# Exploring a minibinder against the SUKH-3 immunity protein

The target is the SUKH-3 immunity protein.

Target sequence: MAVVDSFSPEVVRALTASGWEPGRHVDVEPWDRVLRSEGYHLSELVRDLLESLGGLRVHPVGQGEYRAALLFEPELAGSGAYDIAEELEDMFHQRFYPVAEWISNSCVFVGERGQVASYDDIEMLDLGNTVNDAVELIVVCSRPPRVIRSVH

Starting binder sequence: SEFYRRAWRELQEHPAAFLAEQERLYREQGFPKPDRFMRRFGRNFARGDVTYPRLVRLIEALFA

This is the structural model for those sequences.
Amino acid sequence: MAVVDSFSPEVVRALTASGWEPGRHVDVEPWDRVLRSEGYHLSELVRDLLESLGGLRVHPVGQGEYRAALLFEPELAGSGAYDIAEELEDMFHQRFYPVAEWISNSCVFVGERGQVASYDDIEMLDLGNTVNDAVELIVVCSRPPRVIRSVH
Amino acid sequence: SEFYRRAWRELQEHPAAFLAEQERLYREQGFPKPDRFMRRFGRNFARGDVTYPRLVRLIEALFA
Repeated sequence: MAVVDSFSPEVVRALTASGWEPGRHVDVEPWDRVLRSEGYHLSELVRDLLESLGGLRVHPVGQGEYRAALLFEPELAGSGAYDIAEELEDMFHQRFYPVAEWISNSCVFVGERGQVASYDDIEMLDLGNTVNDAVELIVVCSRPPRVIRSVH
Repeated sequence: SEFYRRAWRELQEHPAAFLAEQERLYREQGFPKPDRFMRRFGRNFARGDVTYPRLVRLIEALFA
């Protein structure tokens, strides 16, 4: 099942407006070549996600405090951020890979079993335990994310 | 709110100076990797992705 097949019509509309179309398949190797040198391991889940959505800048359709564009640029998101992925691995017991920038300066990470989280050096957010839930939260602004940790 | 509106104006009019000062303040407060934080913020500002509420959030973090 393709990752996009599980999204709501609202999300699919937003993805389509940002350039997504059925059969979209981008080469992830240029990103992964750089990122694996920093210690990241590309899971099949994340590979499927990035092959479909990589490079897209998705505008949210909802409103809320966390309303922001989602830029699927894994190399930009992950550069110099492997320490964050290590912390997430210790917390959620799965390896994490960077997929996107969000909320001005947040790195969005996806775990190999589907957990999604973000960190911007101020707040660490739990975005859900499936890619579908996380993208719905971001694009539709359906609910506030759960704050895992904050600098106070 | 005039404090934050003035800060927003400074970001718009003198972004490099504003970001350099914020990086200094973050470093003084012990934030992890303030240069990474401000570099990402500046990049997103240049793309038009920084909103007024996000600027407020950035400044409020200095008083946490």

All structures and binding outcomes here are computed predictions, not laboratory measurements.

## 1. What does phenylalanine do in place of binder Arg36?

Prediction: R36F is predicted to diminish binding relative to the starting design, our baseline.

From the binder's third helix, Arg36 forms salt bridges with target Asp83 and Asp121 and a hydrogen bond to the Gly80 backbone. The mutant cannot be placed reliably on the target, probably because an uncharged ring has little to offer this acidic patch.

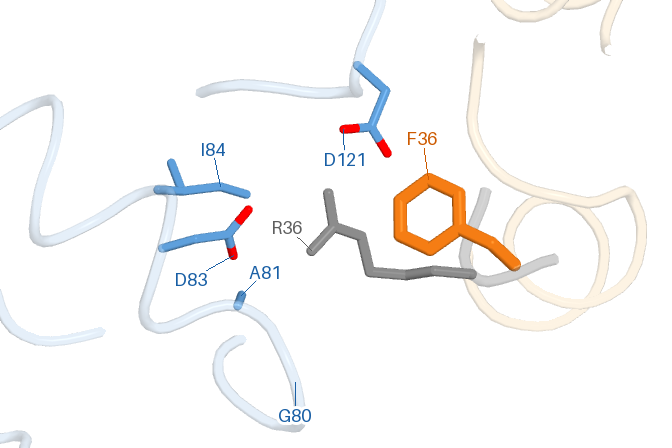
R36F laid onto the baseline pose, with the old side chain in gray, the new one in orange, and target residues including Gly80, Asp83 and Asp121 in blue. Here and below, any dashes link polar atoms that lie close in one sampled model; the description keeps to bonds found in a majority of the models.

## 2. What if binder Phe31 gains a hydroxyl group?

Prediction: F31Y leaves predicted binding about the same, so the baseline stands.

Either ring packs against target Val151 from this loop position. Tyrosine adds a hydrogen bond to target His152, while binder Tyr26 and Arg40 pick up contacts with target Ile122 and Cys107, respectively. The new bond may merely replace one made with water.

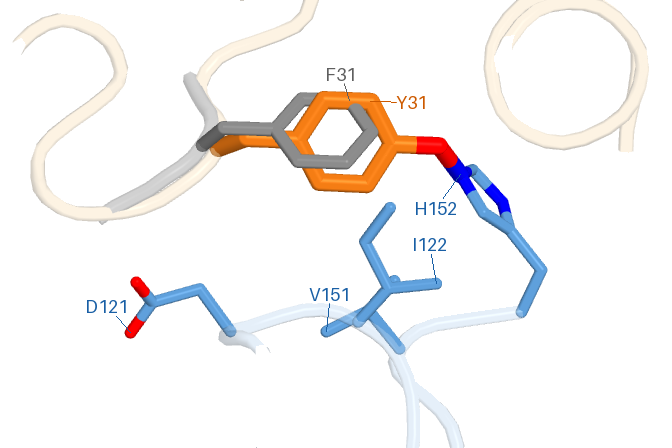
F31Y beside target Ile122, Val151 and His152.

## 3. How does histidine compare with binder Arg40?

Prediction: With R40H, binding is expected to hold steady, and Arg40 stays.

In helix 3, Arg40 hydrogen bonds to the backbone of target Ala77 and rests against Asn105. Histidine keeps the Asn105 contact and bonds to target Glu101 instead. Binder Arg36 also rearranges, exchanging its salt bridges and Gly80 bond for bonds to the target backbone at Ala77 and Ser79. These gains and losses may roughly cancel.

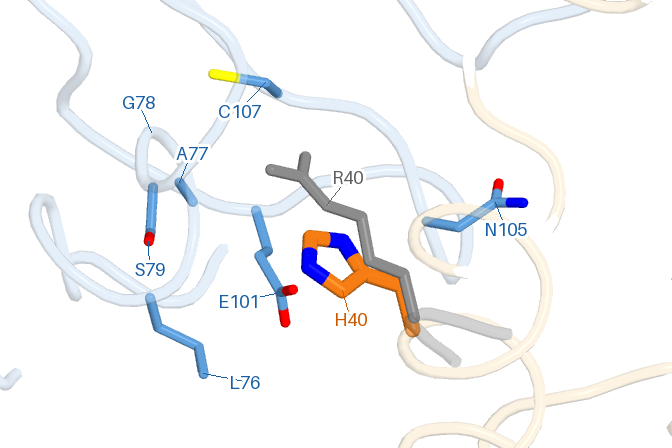
R40H among target Ala77, Ser79, Glu101 and Asn105.

## 4. What happens when the binder ends in asparagine?

Prediction: A64N makes no clear difference to modelled binding and is not kept.

Ala64 lies against target Val151 and His152. Asparagine contacts only His152, adding a hydrogen bond through its own backbone. Chain ends are often mobile, which could limit the value of such a bond.

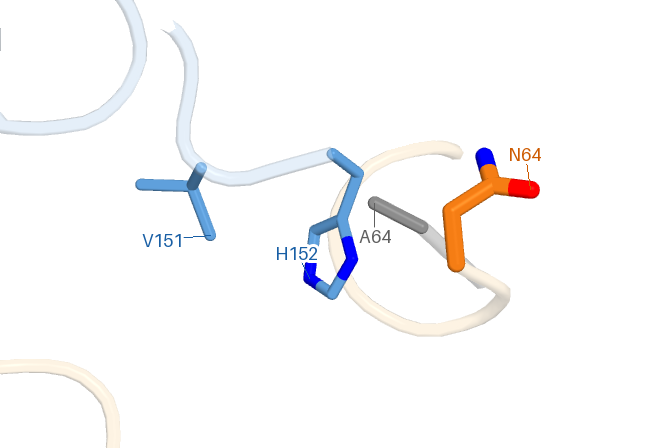
A64N next to target Val151 and His152.

## 5. What follows from reversing the charge of binder Arg43?

Prediction: R43D is predicted to diminish binding, so the baseline keeps arginine.

Arg43 reaches from helix 3 to form a salt bridge with target Glu101. No dependable bound arrangement emerges for the mutant. A likely reason is that aspartate removes the attraction and brings a negative charge toward another.

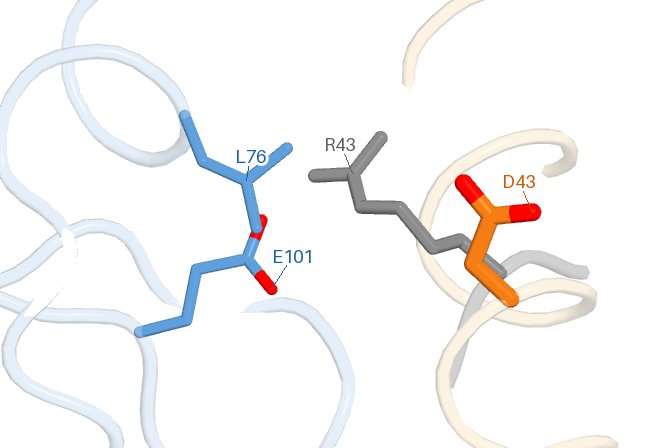
R43D with target Leu76 and Glu101.

## 6. How does histidine fare in place of binder Asn44?

Prediction: Computed binding is essentially unchanged by N44H, and the baseline stays put.

Asn44, in helix 3, touches target Ser104 and hydrogen bonds to its backbone. Histidine preserves this and adds packing and hydrogen bonds with target Glu101 and Asn105, while binder Arg40 gains contact with target Cys107. The cost of accommodating a larger polar group may offset the richer network.

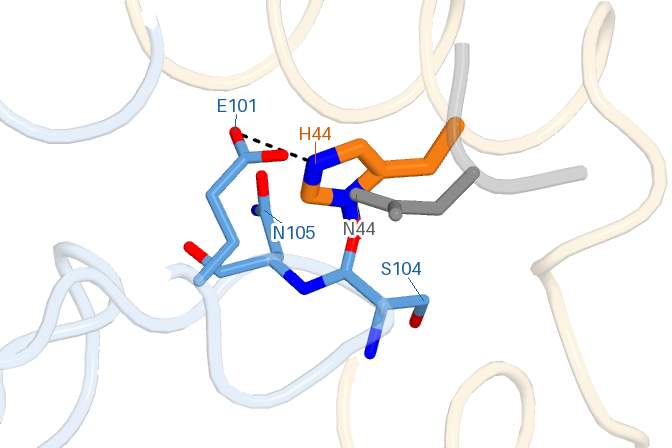
N44H facing target Glu101, Ser104 and Asn105.

## 7. What if binder Asp49 becomes hydrophobic?

Prediction: D49L is expected to diminish binding and is set aside.

Asp49 sits in the loop after helix 3 and forms a salt bridge with the target's Arg57. Leucine is similarly branched but uncharged, and the mutant's position on the target is uncertain. This suggests that the charge pair helps anchor the loop.

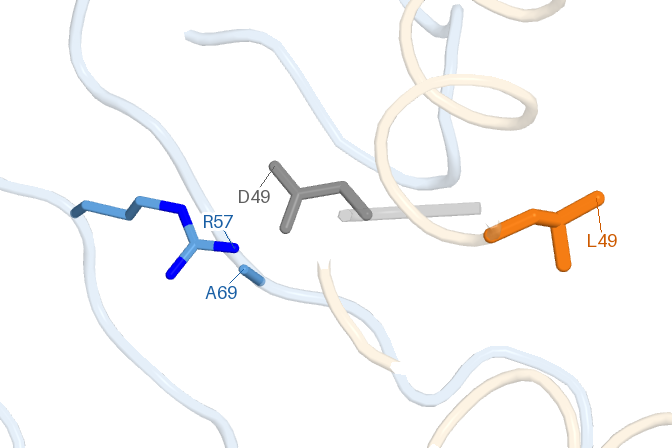
D49L overlaid on the baseline pose, near target Arg57 and Ala69.

## 8. What does histidine do in place of binder Pro32?

Prediction: P32H has little effect on predicted binding, so proline remains.

This loop proline only grazes target Tyr119 and Asp121. Histidine makes a hydrogen bond to target Asp83, but giving up proline's backbone rigidity could cancel any benefit.

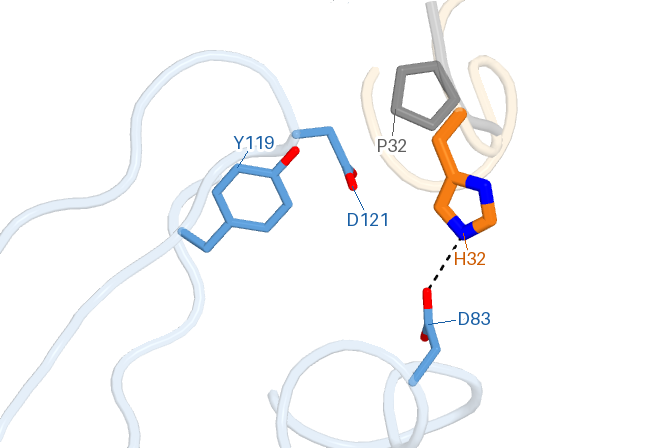
P32H near target Asp83, Tyr119 and Asp121.

## 9. What happens when binder Arg47 becomes histidine?

Prediction: The R47H mutation diminishes predicted binding and is dropped.

Arg47, in helix 3, packs against target Leu71 and forms a salt bridge with Glu101, despite lying near the target's positively charged Arg57. With histidine, the binder has no well-defined placement. The shorter, mostly neutral side chain probably gives up more than it gains by easing that repulsion.

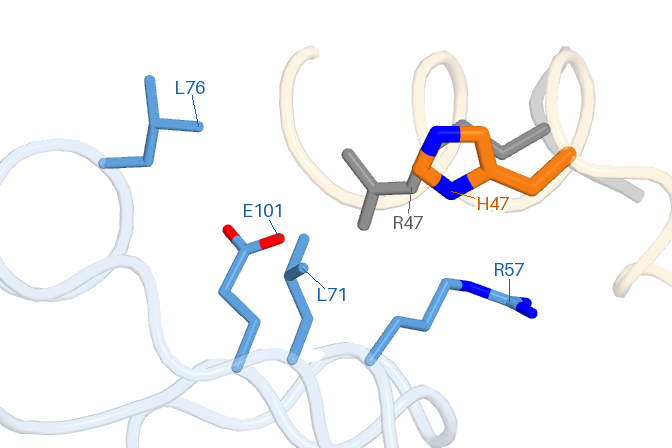
R47H among target Arg57, Leu71 and Glu101.

## 10. How does tyrosine compare with binder Asn44?

Prediction: N44Y is predicted to diminish binding, leaving the baseline as it is.

Asparagine sits against target Ser104 and bonds to its backbone, whereas the tyrosine mutant yields no trustworthy complex. Since histidine is tolerated here, a ring alone seems not to be the problem. The longer tyrosine may simply exceed the available room.

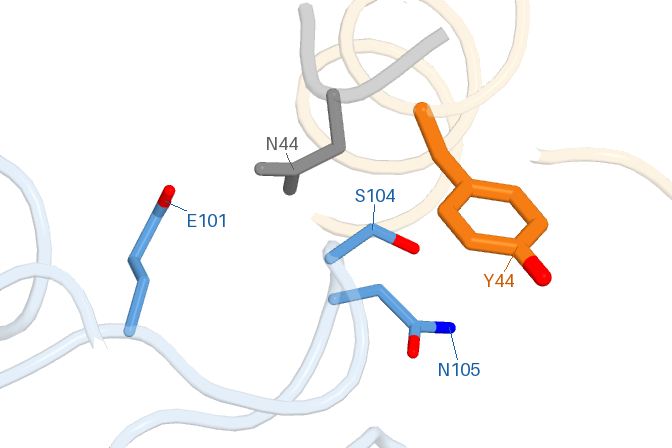
N44Y beside target Glu101, Ser104 and Asn105.

## 11. What if tyrosine replaces binder Arg43?

Prediction: Modelled binding diminishes with R43Y, so Arg43 is retained.

Tyrosine can donate a hydrogen bond but cannot reproduce the salt bridge to target Glu101, and how this mutant would dock is unclear. Together with R43D, the result points to a need for positive charge, long reach or both.

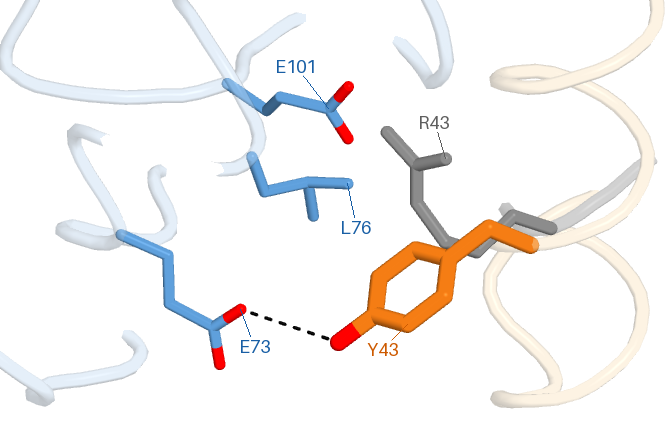
R43Y with target Glu73, Leu76 and Glu101.

## 12. What does a negative charge do at binder position 32?

Prediction: P32D is expected neither to boost nor to diminish binding appreciably, and is not adopted.

Where proline makes only glancing contact, aspartate sits near the like charge of target Asp121. Elsewhere, binder Arg40 gains packing against target Cys107. Tolerance of both histidine and aspartate suggests an exposed position where water softens charge effects.

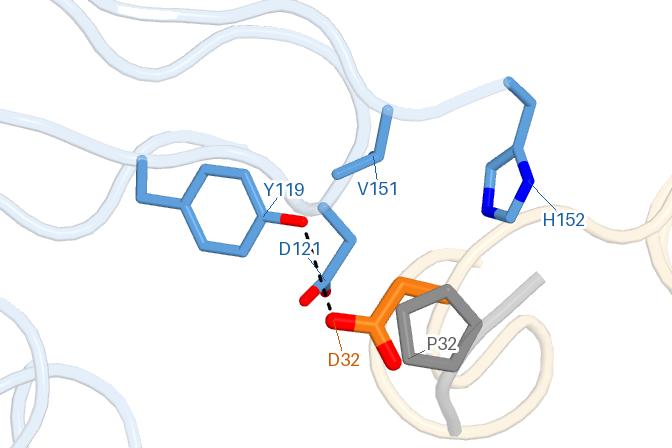
P32D near target Tyr119, Asp121 and Val151.

## 13. How does tyrosine fare in place of binder Arg57?

Prediction: R57Y is predicted to boost binding, and this mutant becomes the baseline.

In helix 4, the binder's Arg57 packs against target Glu123 and forms a salt bridge with it. Tyrosine gives up the bridge but still touches Glu123, while packing against target Ile122 and hydrogen bonding to Asp120. It appears to suit this mixed surface, offering a ring to the hydrophobic side chain and a hydroxyl to the acid.

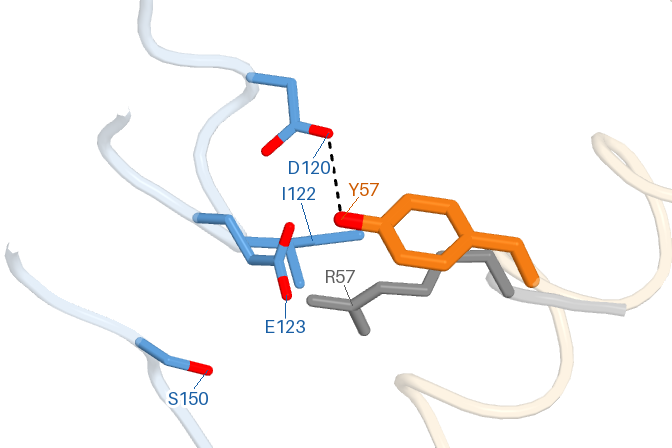
R57Y alongside target Asp120, Ile122 and Glu123.

## 14. What follows from reversing the charge of binder Arg36?

Prediction: Added to the R57Y baseline, R36E diminishes computed binding and is discarded.

Here Arg36 pairs with target Asp83 and Asp121, bonds to the Gly80 backbone and leans on Ile84. The mutant finds no convincing fit, plausibly because those aspartates repel glutamate. As with R36F, the site seems to prefer a positive hydrogen bond donor.

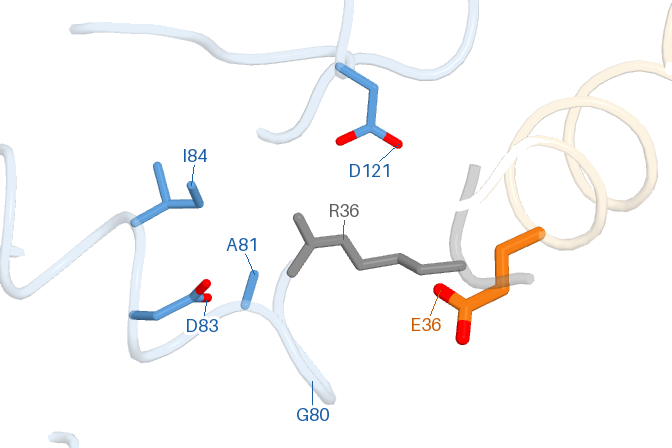
R36E among target Gly80, Asp83, Ile84 and Asp121.

## 15. What happens when binder Gly48 becomes glutamate?

Prediction: G48E is predicted to diminish binding sharply, so glycine stays.

Gly48 makes no consistent contact with the target, and the mutant's binding geometry is unresolved, so contacts do not explain the result. Glycine can adopt backbone angles that other residues resist, and the loop after helix 3 may rely on this to position binder Arg47 and Asp49.

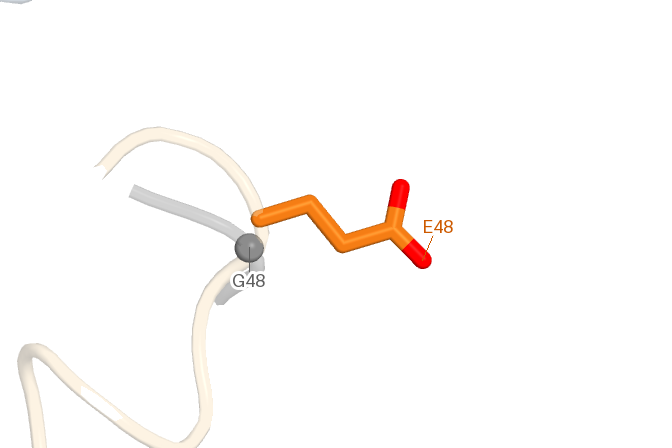
G48E laid onto the baseline pose, with no target residue close enough to be drawn.

## 16. What if binder Asn44 is shortened to alanine?

Prediction: N44A is predicted to boost binding greatly, and it joins R57Y in the baseline.

Alanine stays against target Ser104 but gives up the hydrogen bond to its backbone. Elsewhere, binder Tyr26 gains packing with target Ile122, and binder Phe31 and Pro32 with target Val151, while binder Lys33 loses its salt bridge to target Asp83.

A small, helix-favoring residue may steady helix 3 and let the binder settle more snugly. That reading also fits the other mutations here, if histidine pays for its bulk with extra bonds and tyrosine cannot.

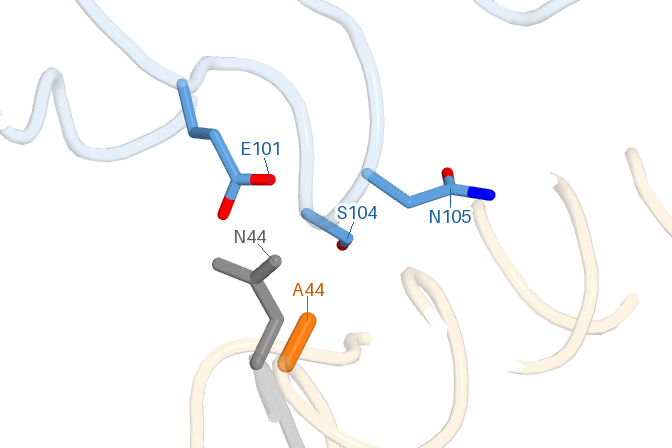
N44A facing target Glu101, Ser104 and Asn105.

## 17. How does leucine compare with binder Ala61?

Prediction: Binding is expected to diminish with A61L, so the baseline keeps alanine.

Ala61, in helix 4, only brushes target Ile122 and His152. Leucine packs against Ile122, as does binder Pro32, but binder Tyr26 loses its contact there. Binder Phe31 shifts from target Val151 to His152, and binder Arg40 loses a hydrogen bond to the backbone of target Leu76. The added bulk seems to make a local contact at the expense of the wider fit.

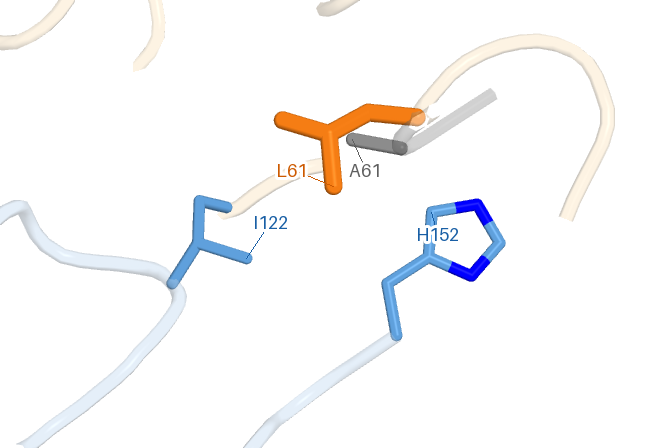
A61L next to target Ile122 and His152.

## What does this target want from a binder?

The best design of the series carries R57Y and N44A. Its interface is modelled with confidence, and its predicted binding is far better than the starting design's.

Final binder sequence: SEFYRRAWRELQEHPAAFLAEQERLYREQGFPKPDRFMRRFGRAFARGDVTYPRLVYLIEALFA

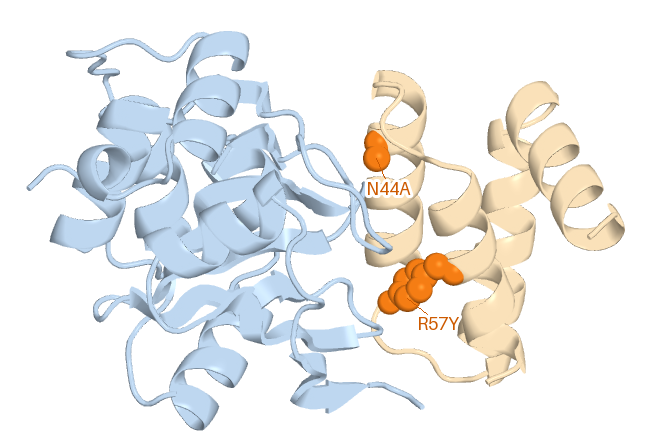
The final complex, with the target in pale blue, the binder in pale orange, and the side chains from N44A and R57Y as orange spheres.

The predictions favor a positively charged face on binder helix 3. Arg36 meets target Asp83 and Asp121, while Arg43 and Arg47 converge on target Glu101. Binder Arg40 joins them there, although histidine is tolerated in its place. Amid these long side chains, position 44 does best as a small alanine against target Ser104. In the following loop, the preferred residues are glycine at 48 and aspartate at 49, the latter opposite target Arg57.

Around target Ile122 and Val151, the modelled interface uses aromatic packing from binder Tyr26, Phe31, Phe37 and Tyr57. Tyr57 also offers a hydrogen bond to target Asp120, which pairs with binder Arg54.

The predictions argue against acidic or aromatic replacements at binder positions 36 and 43, histidine at 47, glutamate at 48 and leucine at 49, and against the bulk of tyrosine at 44 or leucine at 61. Extra hydrogen bonds at 31, 32 and 64 bring no clear predicted gain. Overall, they favor matched charges and a close fit over simply adding contacts.